# Side-chain replacements in a minibinder against an N-acetyltransferase domain-containing protein

Target, an N-acetyltransferase domain-containing protein: MAMENGVLEDIDVTVTFLEMHVPPAYSPPVPYNRQIALLKTKDIPLHFYRYLMDRVGRKWHWVNVLRLNDEELSAGIHREDRDIRVLYLDGAPAGFFDLKPHLPEEVELAYFGMMEHATGQGIGRWFLGAAIAAAWSHGPKRVTVQTCTLDHPAALPLYQKLGFAPVAQKKEIVHPMAFAERSASVMRP

Starting binder: MKYTAKEVDEIEKELHALARELSEIAEERGENLFVMIDLELGRNDDGSYYISSVEILRLERIER

Predicted structure:
Amino acid sequence: MAMENGVLEDIDVTVTFLEMHVPPAYSPPVPYNRQIALLKTKDIPLHFYRYLMDRVGRKWHWVNVLRLNDEELSAGIHREDRDIRVLYLDGAPAGFFDLKPHLPEEVELAYFGMMEHATGQGIGRWFLGAAIAAAWSHGPKRVTVQTCTLDHPAALPLYQKLGFAPVAQKKEIVHPMAFAERSASVMRP
Amino acid sequence: MKYTAKEVDEIEKELHALARELSEIAEERGENLFVMIDLELGRNDDGSYYISSVEILRLERIER
């Protein structure tokens, strides 16, 4: 798919809000025959977080974070309780998740996903299970997630299979990023 | 207006609790309303925070 500058039309989406009120009884099995590391970050560099956001969310129009300036991005991701972990497969970054605690009530799974080159390899279900386990390790009363109609079509069914239930929805408009705008954000130091 | 990290944490906690309370009141009254409050922040060079926006989100409730 070509990434060229041009007229980008706004996209109407439905955002579904989901909640899980008990830890799941079952965890998906760990994939074998792969070098897997899931590393918790500390003071993640802004450029690395933007790289993760771009490589994971590009196909799904994840634009909000990439439109934040350094002050706005730092205000979120450098919070002491923010829990951002990077998935590595065979030594290379392959995905990430980002947890926002609001303890004691809630942990939000703010972002979860795999880079395009790492999808379709049978790892996603395990990886989501790992994110859910990490969320519950903070001890909240509930774990929450949002997904919209622009996200991977398997996302909403997968969240529900792992124990999330829809609770609310909102219609929203997504303003796509042109290639030049996206590139400028990712290239920030 | 500058805030410390502790002040921001407390503000967010209070807003989150209020949003949940409003959603519960709406449910008790049979209204199709779920409320969230979205707080946008920036972090200054000295480590203090500022609030760039506050938005009240009105969502359609789905079954419990």

All structures, and the effect of every sequence change, were predicted by computation rather than measured.

## Round 1: F34R

F34R made the modelled interaction far weaker. In the starting design, F34 on the binder's first strand rested against target V167 and A168, whereas the variant could not be placed reliably on the target. A charged side chain was probably ill suited to this nonpolar patch. The starting design remained the template for further replacements.

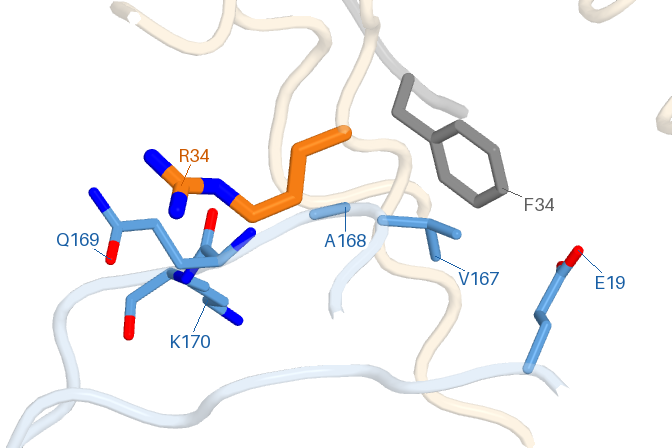
F34R overlaid on the template's pose near target V167 and A168, with the old side chain in gray, the new one in orange and target residues in blue. Only one of the repeated predictions is pictured each time, with dashes for its possible hydrogen bonds; a bond that most other predictions lack is treated as absent in the text.

## Round 2: V8Y + S52Y + E60W

V8Y + S52Y + E60W gave a much poorer predicted binder and was dropped. In the template, V8 on the binder's helix grazed target R79. On the second strand, S52 had no consistent partner, and E60 formed a backbone hydrogen bond with the backbone of target Q169. No dependable complex emerged with the three aromatic residues, and their individual effects could not be separated.

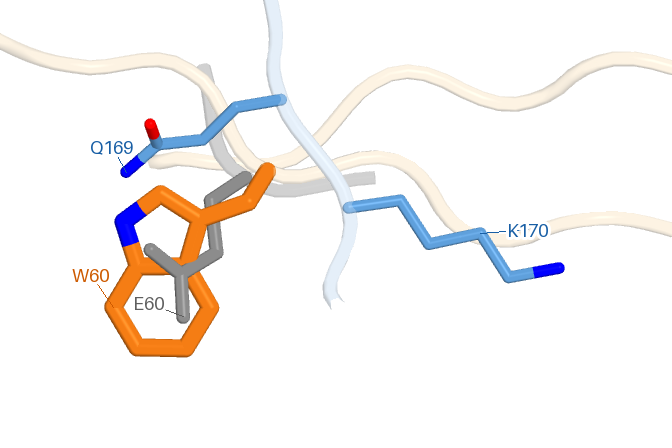
E60W superimposed on the template's pose, beside target Q169 and K170.

## Round 3: L57E

With L57E, the modelled interaction became stronger. L57, on the binder's second strand, had only brushed target K170, but glutamate formed a salt bridge with it. Binder R20 also gained a salt bridge to target E106. Giving the lysine an oppositely charged partner in place of a nonpolar neighbour was the likeliest source of the gain. This variant became the template.

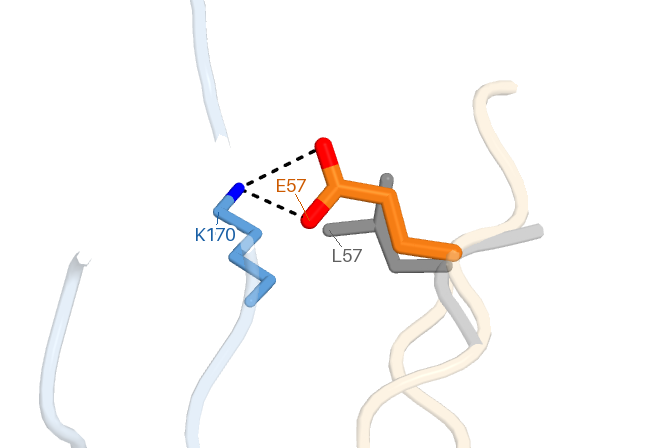
L57E shown with target K170.

## Round 4: R20Y + F34Q + E57Y

R20Y + F34Q + E57Y weakened the modelled interaction. On the binder's helix, R20 had formed salt bridges with target E19 and E106 while lying against the like-charged R142; tyrosine found no lasting contact. Q34 only skimmed target V167 and A168, where F34 had packed against A168. Y57 lay against target K170 but could not supply the salt bridge. Packing was also lost between binder H16 and target E106, and between binder L59 and target Q169. Lost charge pairing and looser packing may both have contributed, and the template was kept.

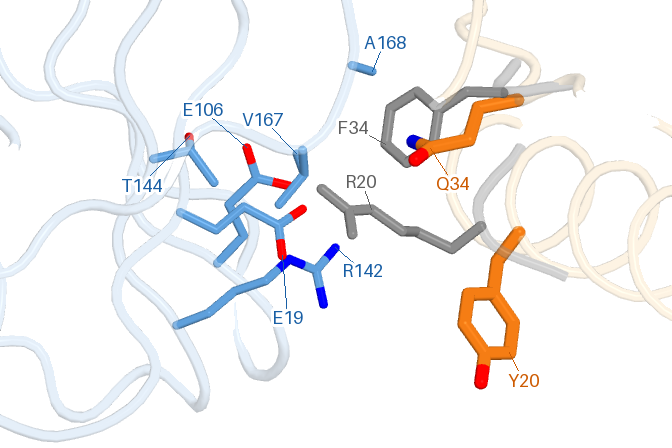
R20Y and F34Q among target E19, E106, R142, V167 and A168.

## Round 5: V8E

The single replacement V8E produced a far poorer predicted binder and was discarded. Valine had made only marginal contact with target R79. Although glutamate could in principle pair with arginine, the variant had no credible placement on the target. So slight an original contact did not explain the loss; a small nonpolar residue may have been needed to seat the binder's helix.

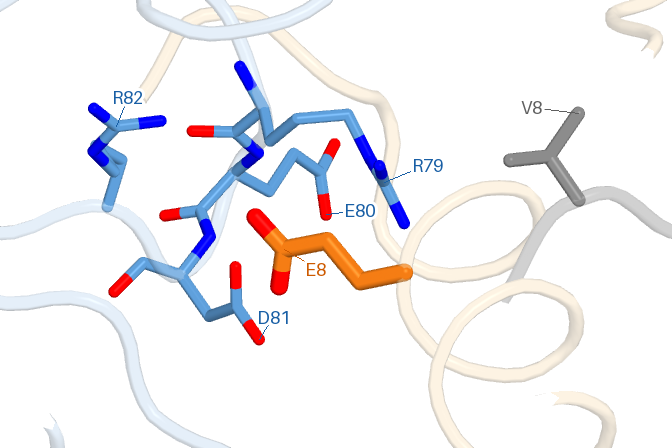
V8E laid onto the template's pose, near target R79, E80, D81 and R82.

## Round 6: M36K

M36K left the modelled interaction about as strong as before. M36, on the binder's first strand, had packed against target F17, and lysine did likewise, presumably through the hydrocarbon part of its side chain. The salt bridge from binder R20 to target E106 and the packing of binder L59 against target Q169 disappeared without evident net cost. The template retained methionine.

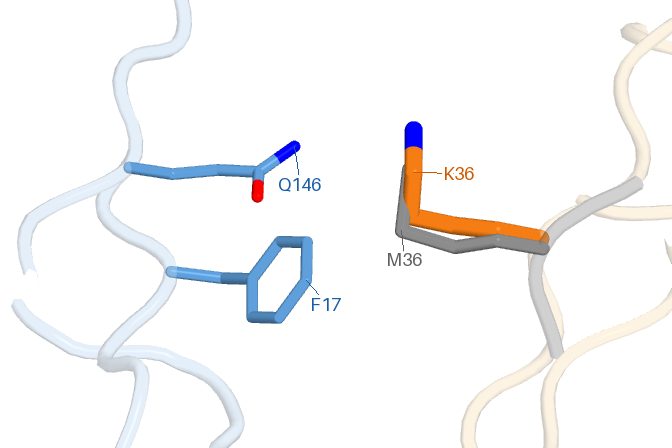
M36K next to target F17 and Q146.

## Round 7: D9A

The D9A variant was neither a better nor a poorer predicted binder. D9, on the binder's helix, had formed a salt bridge with target R79, which alanine scarcely reached. That bridge appeared dispensable, perhaps because binder E12 also paired with the same arginine. The replacement was not adopted.

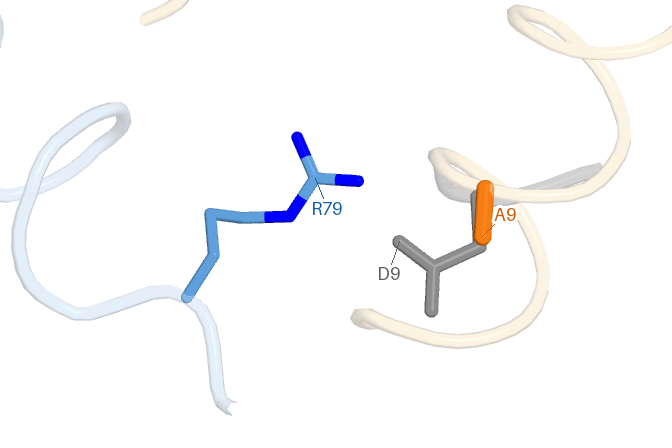
D9A alongside target R79.

## Round 8: L59A

After L59A, the strength of the modelled interaction was essentially unchanged. From the binder's second strand, leucine had touched target F17, A168, Q169 and K170, while alanine kept only the contacts with F17 and K170. The extra reach of leucine therefore seemed to add little. The template stayed as it was.

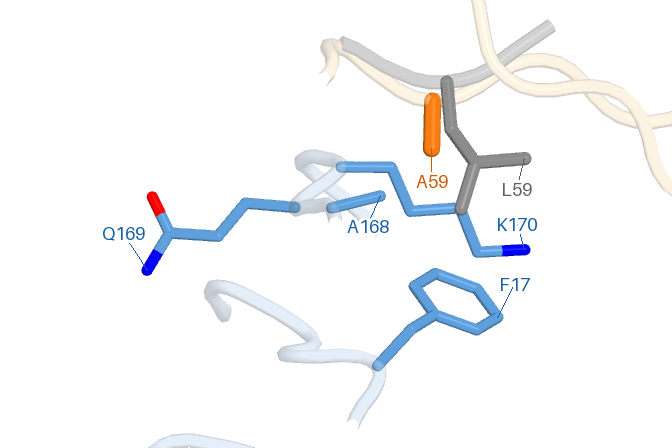
L59A with target F17, A168, Q169 and K170.

## Round 9: V8F + Y50H + R61E

The modelled interaction became much weaker with V8F + Y50H + R61E, and none was retained. On the template's second strand, Y50 had packed against and hydrogen-bonded to target E71, and R61 had lightly touched target V167 and A168. The variant's position was too uncertain for new contacts to be assigned. Enlarging V8, near target R79, was a plausible cause given that position's sensitivity in round 5, but the other replacements could also have contributed.

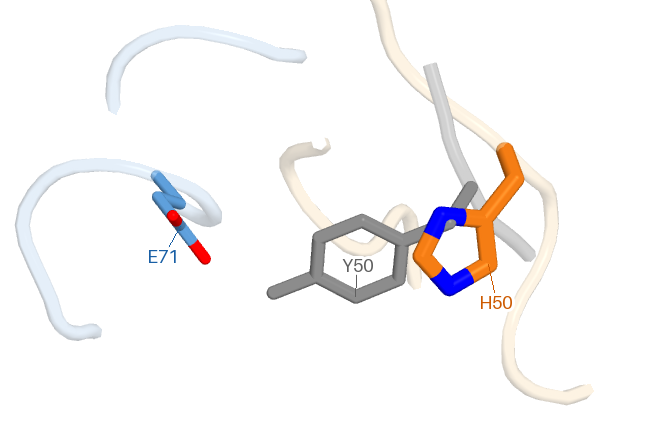
Y50H overlaid on the template's pose beside target E71.

## Round 10: Y50M

Y50M yielded a poorer predicted binder. Methionine kept neither the hydrogen bond nor the packing that tyrosine had made with target E71, and it found no other stable partner. This suggested that the site benefited from a rigid ring bearing a hydroxyl, although the roles of ring and hydroxyl were not separated. Y50 stayed in the template.

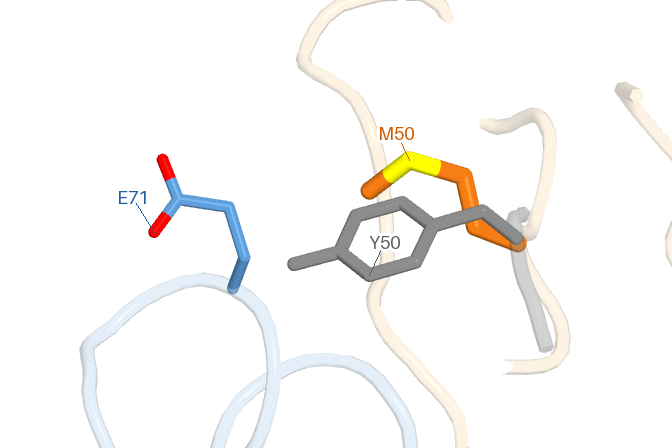
Y50M shown with target E71.

## Round 11: F34M + L41A + S52P

Together, F34M + L41A + S52P greatly weakened the modelled interaction and were set aside. In the template, F34 had rested on target A168, first-strand L41 had made glancing contact with target E71, E72, A75 and R79, and S52 had lacked a regular partner. No trustworthy arrangement was obtained for the variant. Proline, which lacks a backbone amide hydrogen, may have disrupted the second strand, while the other replacements may have loosened nonpolar packing.

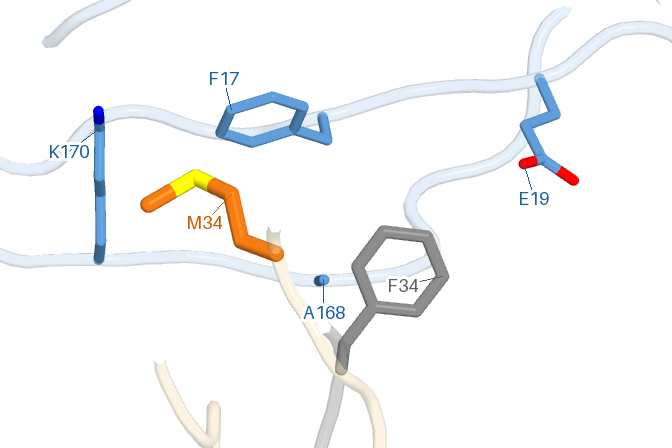
F34M superimposed on the template's pose, with target F17, E19, A168 and K170.

## Round 12: S48T

S48T made no appreciable difference to the modelled interaction. Neither serine nor threonine at this position on the binder's second strand engaged the target consistently, which fitted the neutral result of a conservative replacement. The template kept serine.

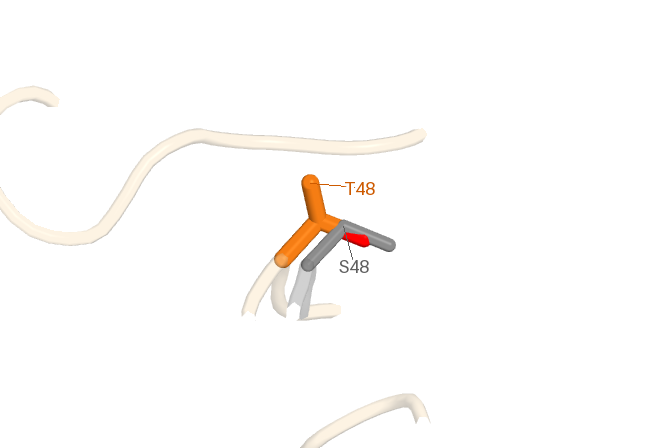
S48T, with no target residue near enough to be drawn.

## Round 13: V8W

V8W resulted in a much poorer predicted binder and was rejected. Where valine had just reached target R79, tryptophan left the complex without a well-defined arrangement. Glutamate and tryptophan had each been damaging alone at this position, as had combinations containing tyrosine or phenylalanine. All are larger than valine, so limited room was a reasonable inference, though the contacts did not establish it.

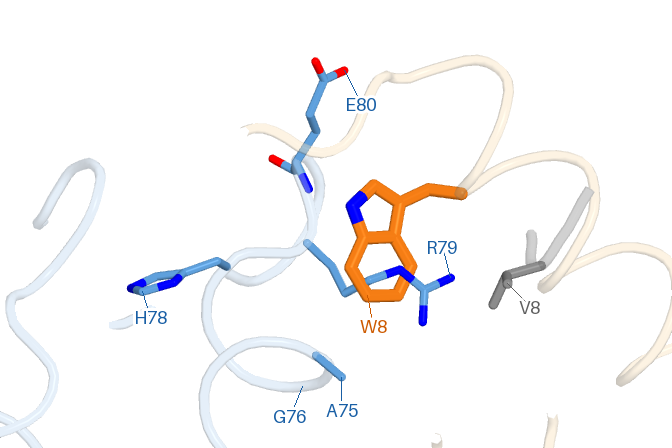
V8W laid onto the template's pose, near target A75, H78 and R79.

## Round 14: E12A + R43Q + R61E

With E12A + R43Q + R61E, the modelled interaction was far weaker, so the template was unchanged. Binder E12 had formed a salt bridge with target R79. R43, on the first strand, had packed against target S74 and A75 and shared a backbone hydrogen bond with E71, while binder R61 lay at the fringe of target V167 and A168. The variant could not be positioned with confidence. Losing the E12 bridge or the R43 packing might have mattered, as might the charge reversal at position 61, but none was tested alone.

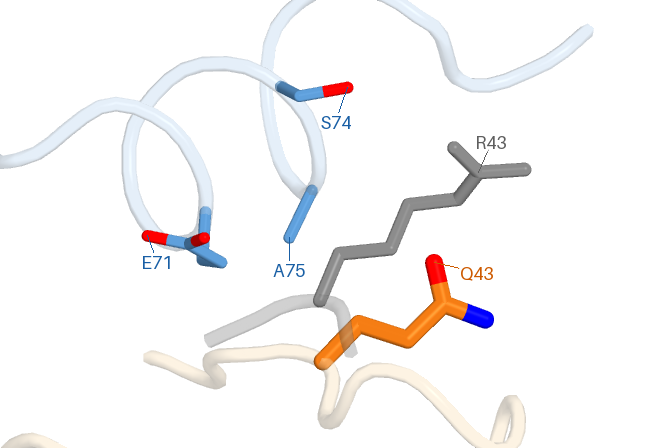
R43Q with target E71, S74 and A75.

## Round 15: M36K + S52K + L59A

M36K + S52K + L59A gave a better predicted binder and became the template. Unlike serine, binder K52 packed against target E72 and formed a salt bridge with it. K36 exchanged methionine's packing on target F17 for a salt bridge with target E108, which it had not made in round 6. A59 remained against target F17 and K170, and binder R20 lost its bridge to target E106.

The new charge pairs probably accounted for the gain. M36K and L59A had each been neutral alone, which pointed towards S52K, but that replacement was never isolated and the three may have acted jointly.

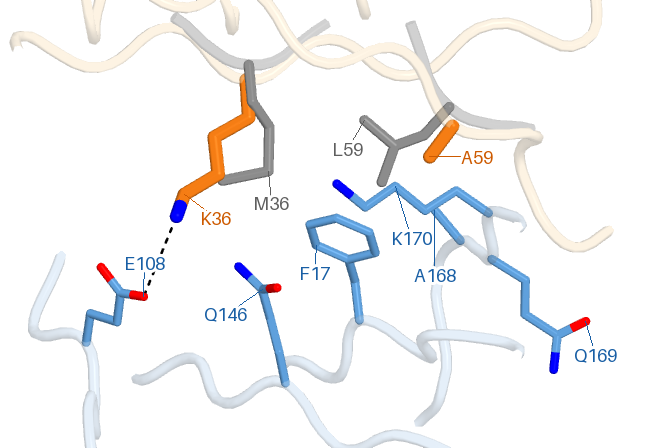
L59A and M36K among target F17, E108, Q146 and K170.

## The design carrying M36K + S52K + L57E + L59A

The best design overall combined the replacements from rounds 3 and 15. It was a far better predicted binder than the starting design, and its interface was modelled with confidence.

Final binder: MKYTAKEVDEIEKELHALARELSEIAEERGENLFVKIDLELGRNDDGSYYIKSVEIERAERIER

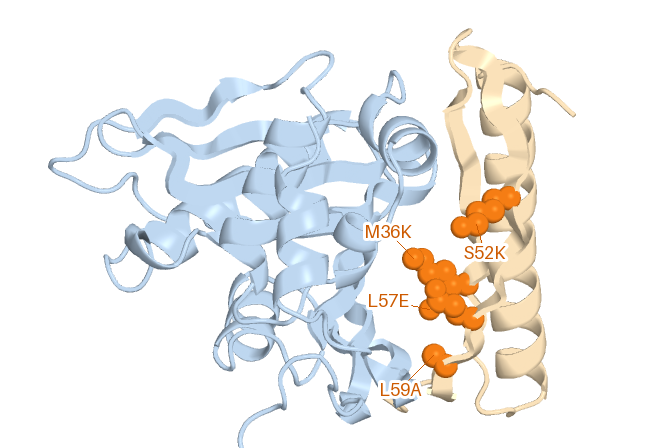
The whole final complex, with the target in pale blue, the binder in pale orange and the side chains that differ from the start as orange spheres.

## What the predictions favored

The predictions favored adding complementary charges while preserving aromatic contacts. Glutamate at binder position 57, facing target K170, was the only gain traced to a single replacement. Lysines at 36 and 52, facing target E108 and E72, were favored as a set with alanine at 59. Single replacements also supported keeping phenylalanine at 34, which ended up against target F17, V167 and A168, and tyrosine at 50, hydrogen-bonded to target E71.

Other modelled contacts were not tested individually. On the binder's helix, acidic E12 paired with target R79, H16 met target H102 and E106, and basic R20 paired with target E19. Binder R43 and Y49 packed around target A75, while binder E60 and I62 made backbone hydrogen bonds to target Q169 and V167, respectively.

Alanine at binder position 9 and threonine at 48 were tolerated. The predictions disfavored arginine at 34, methionine at 50 and bulky or acidic replacements of V8, which was best left as valine even though it hardly contacted the target.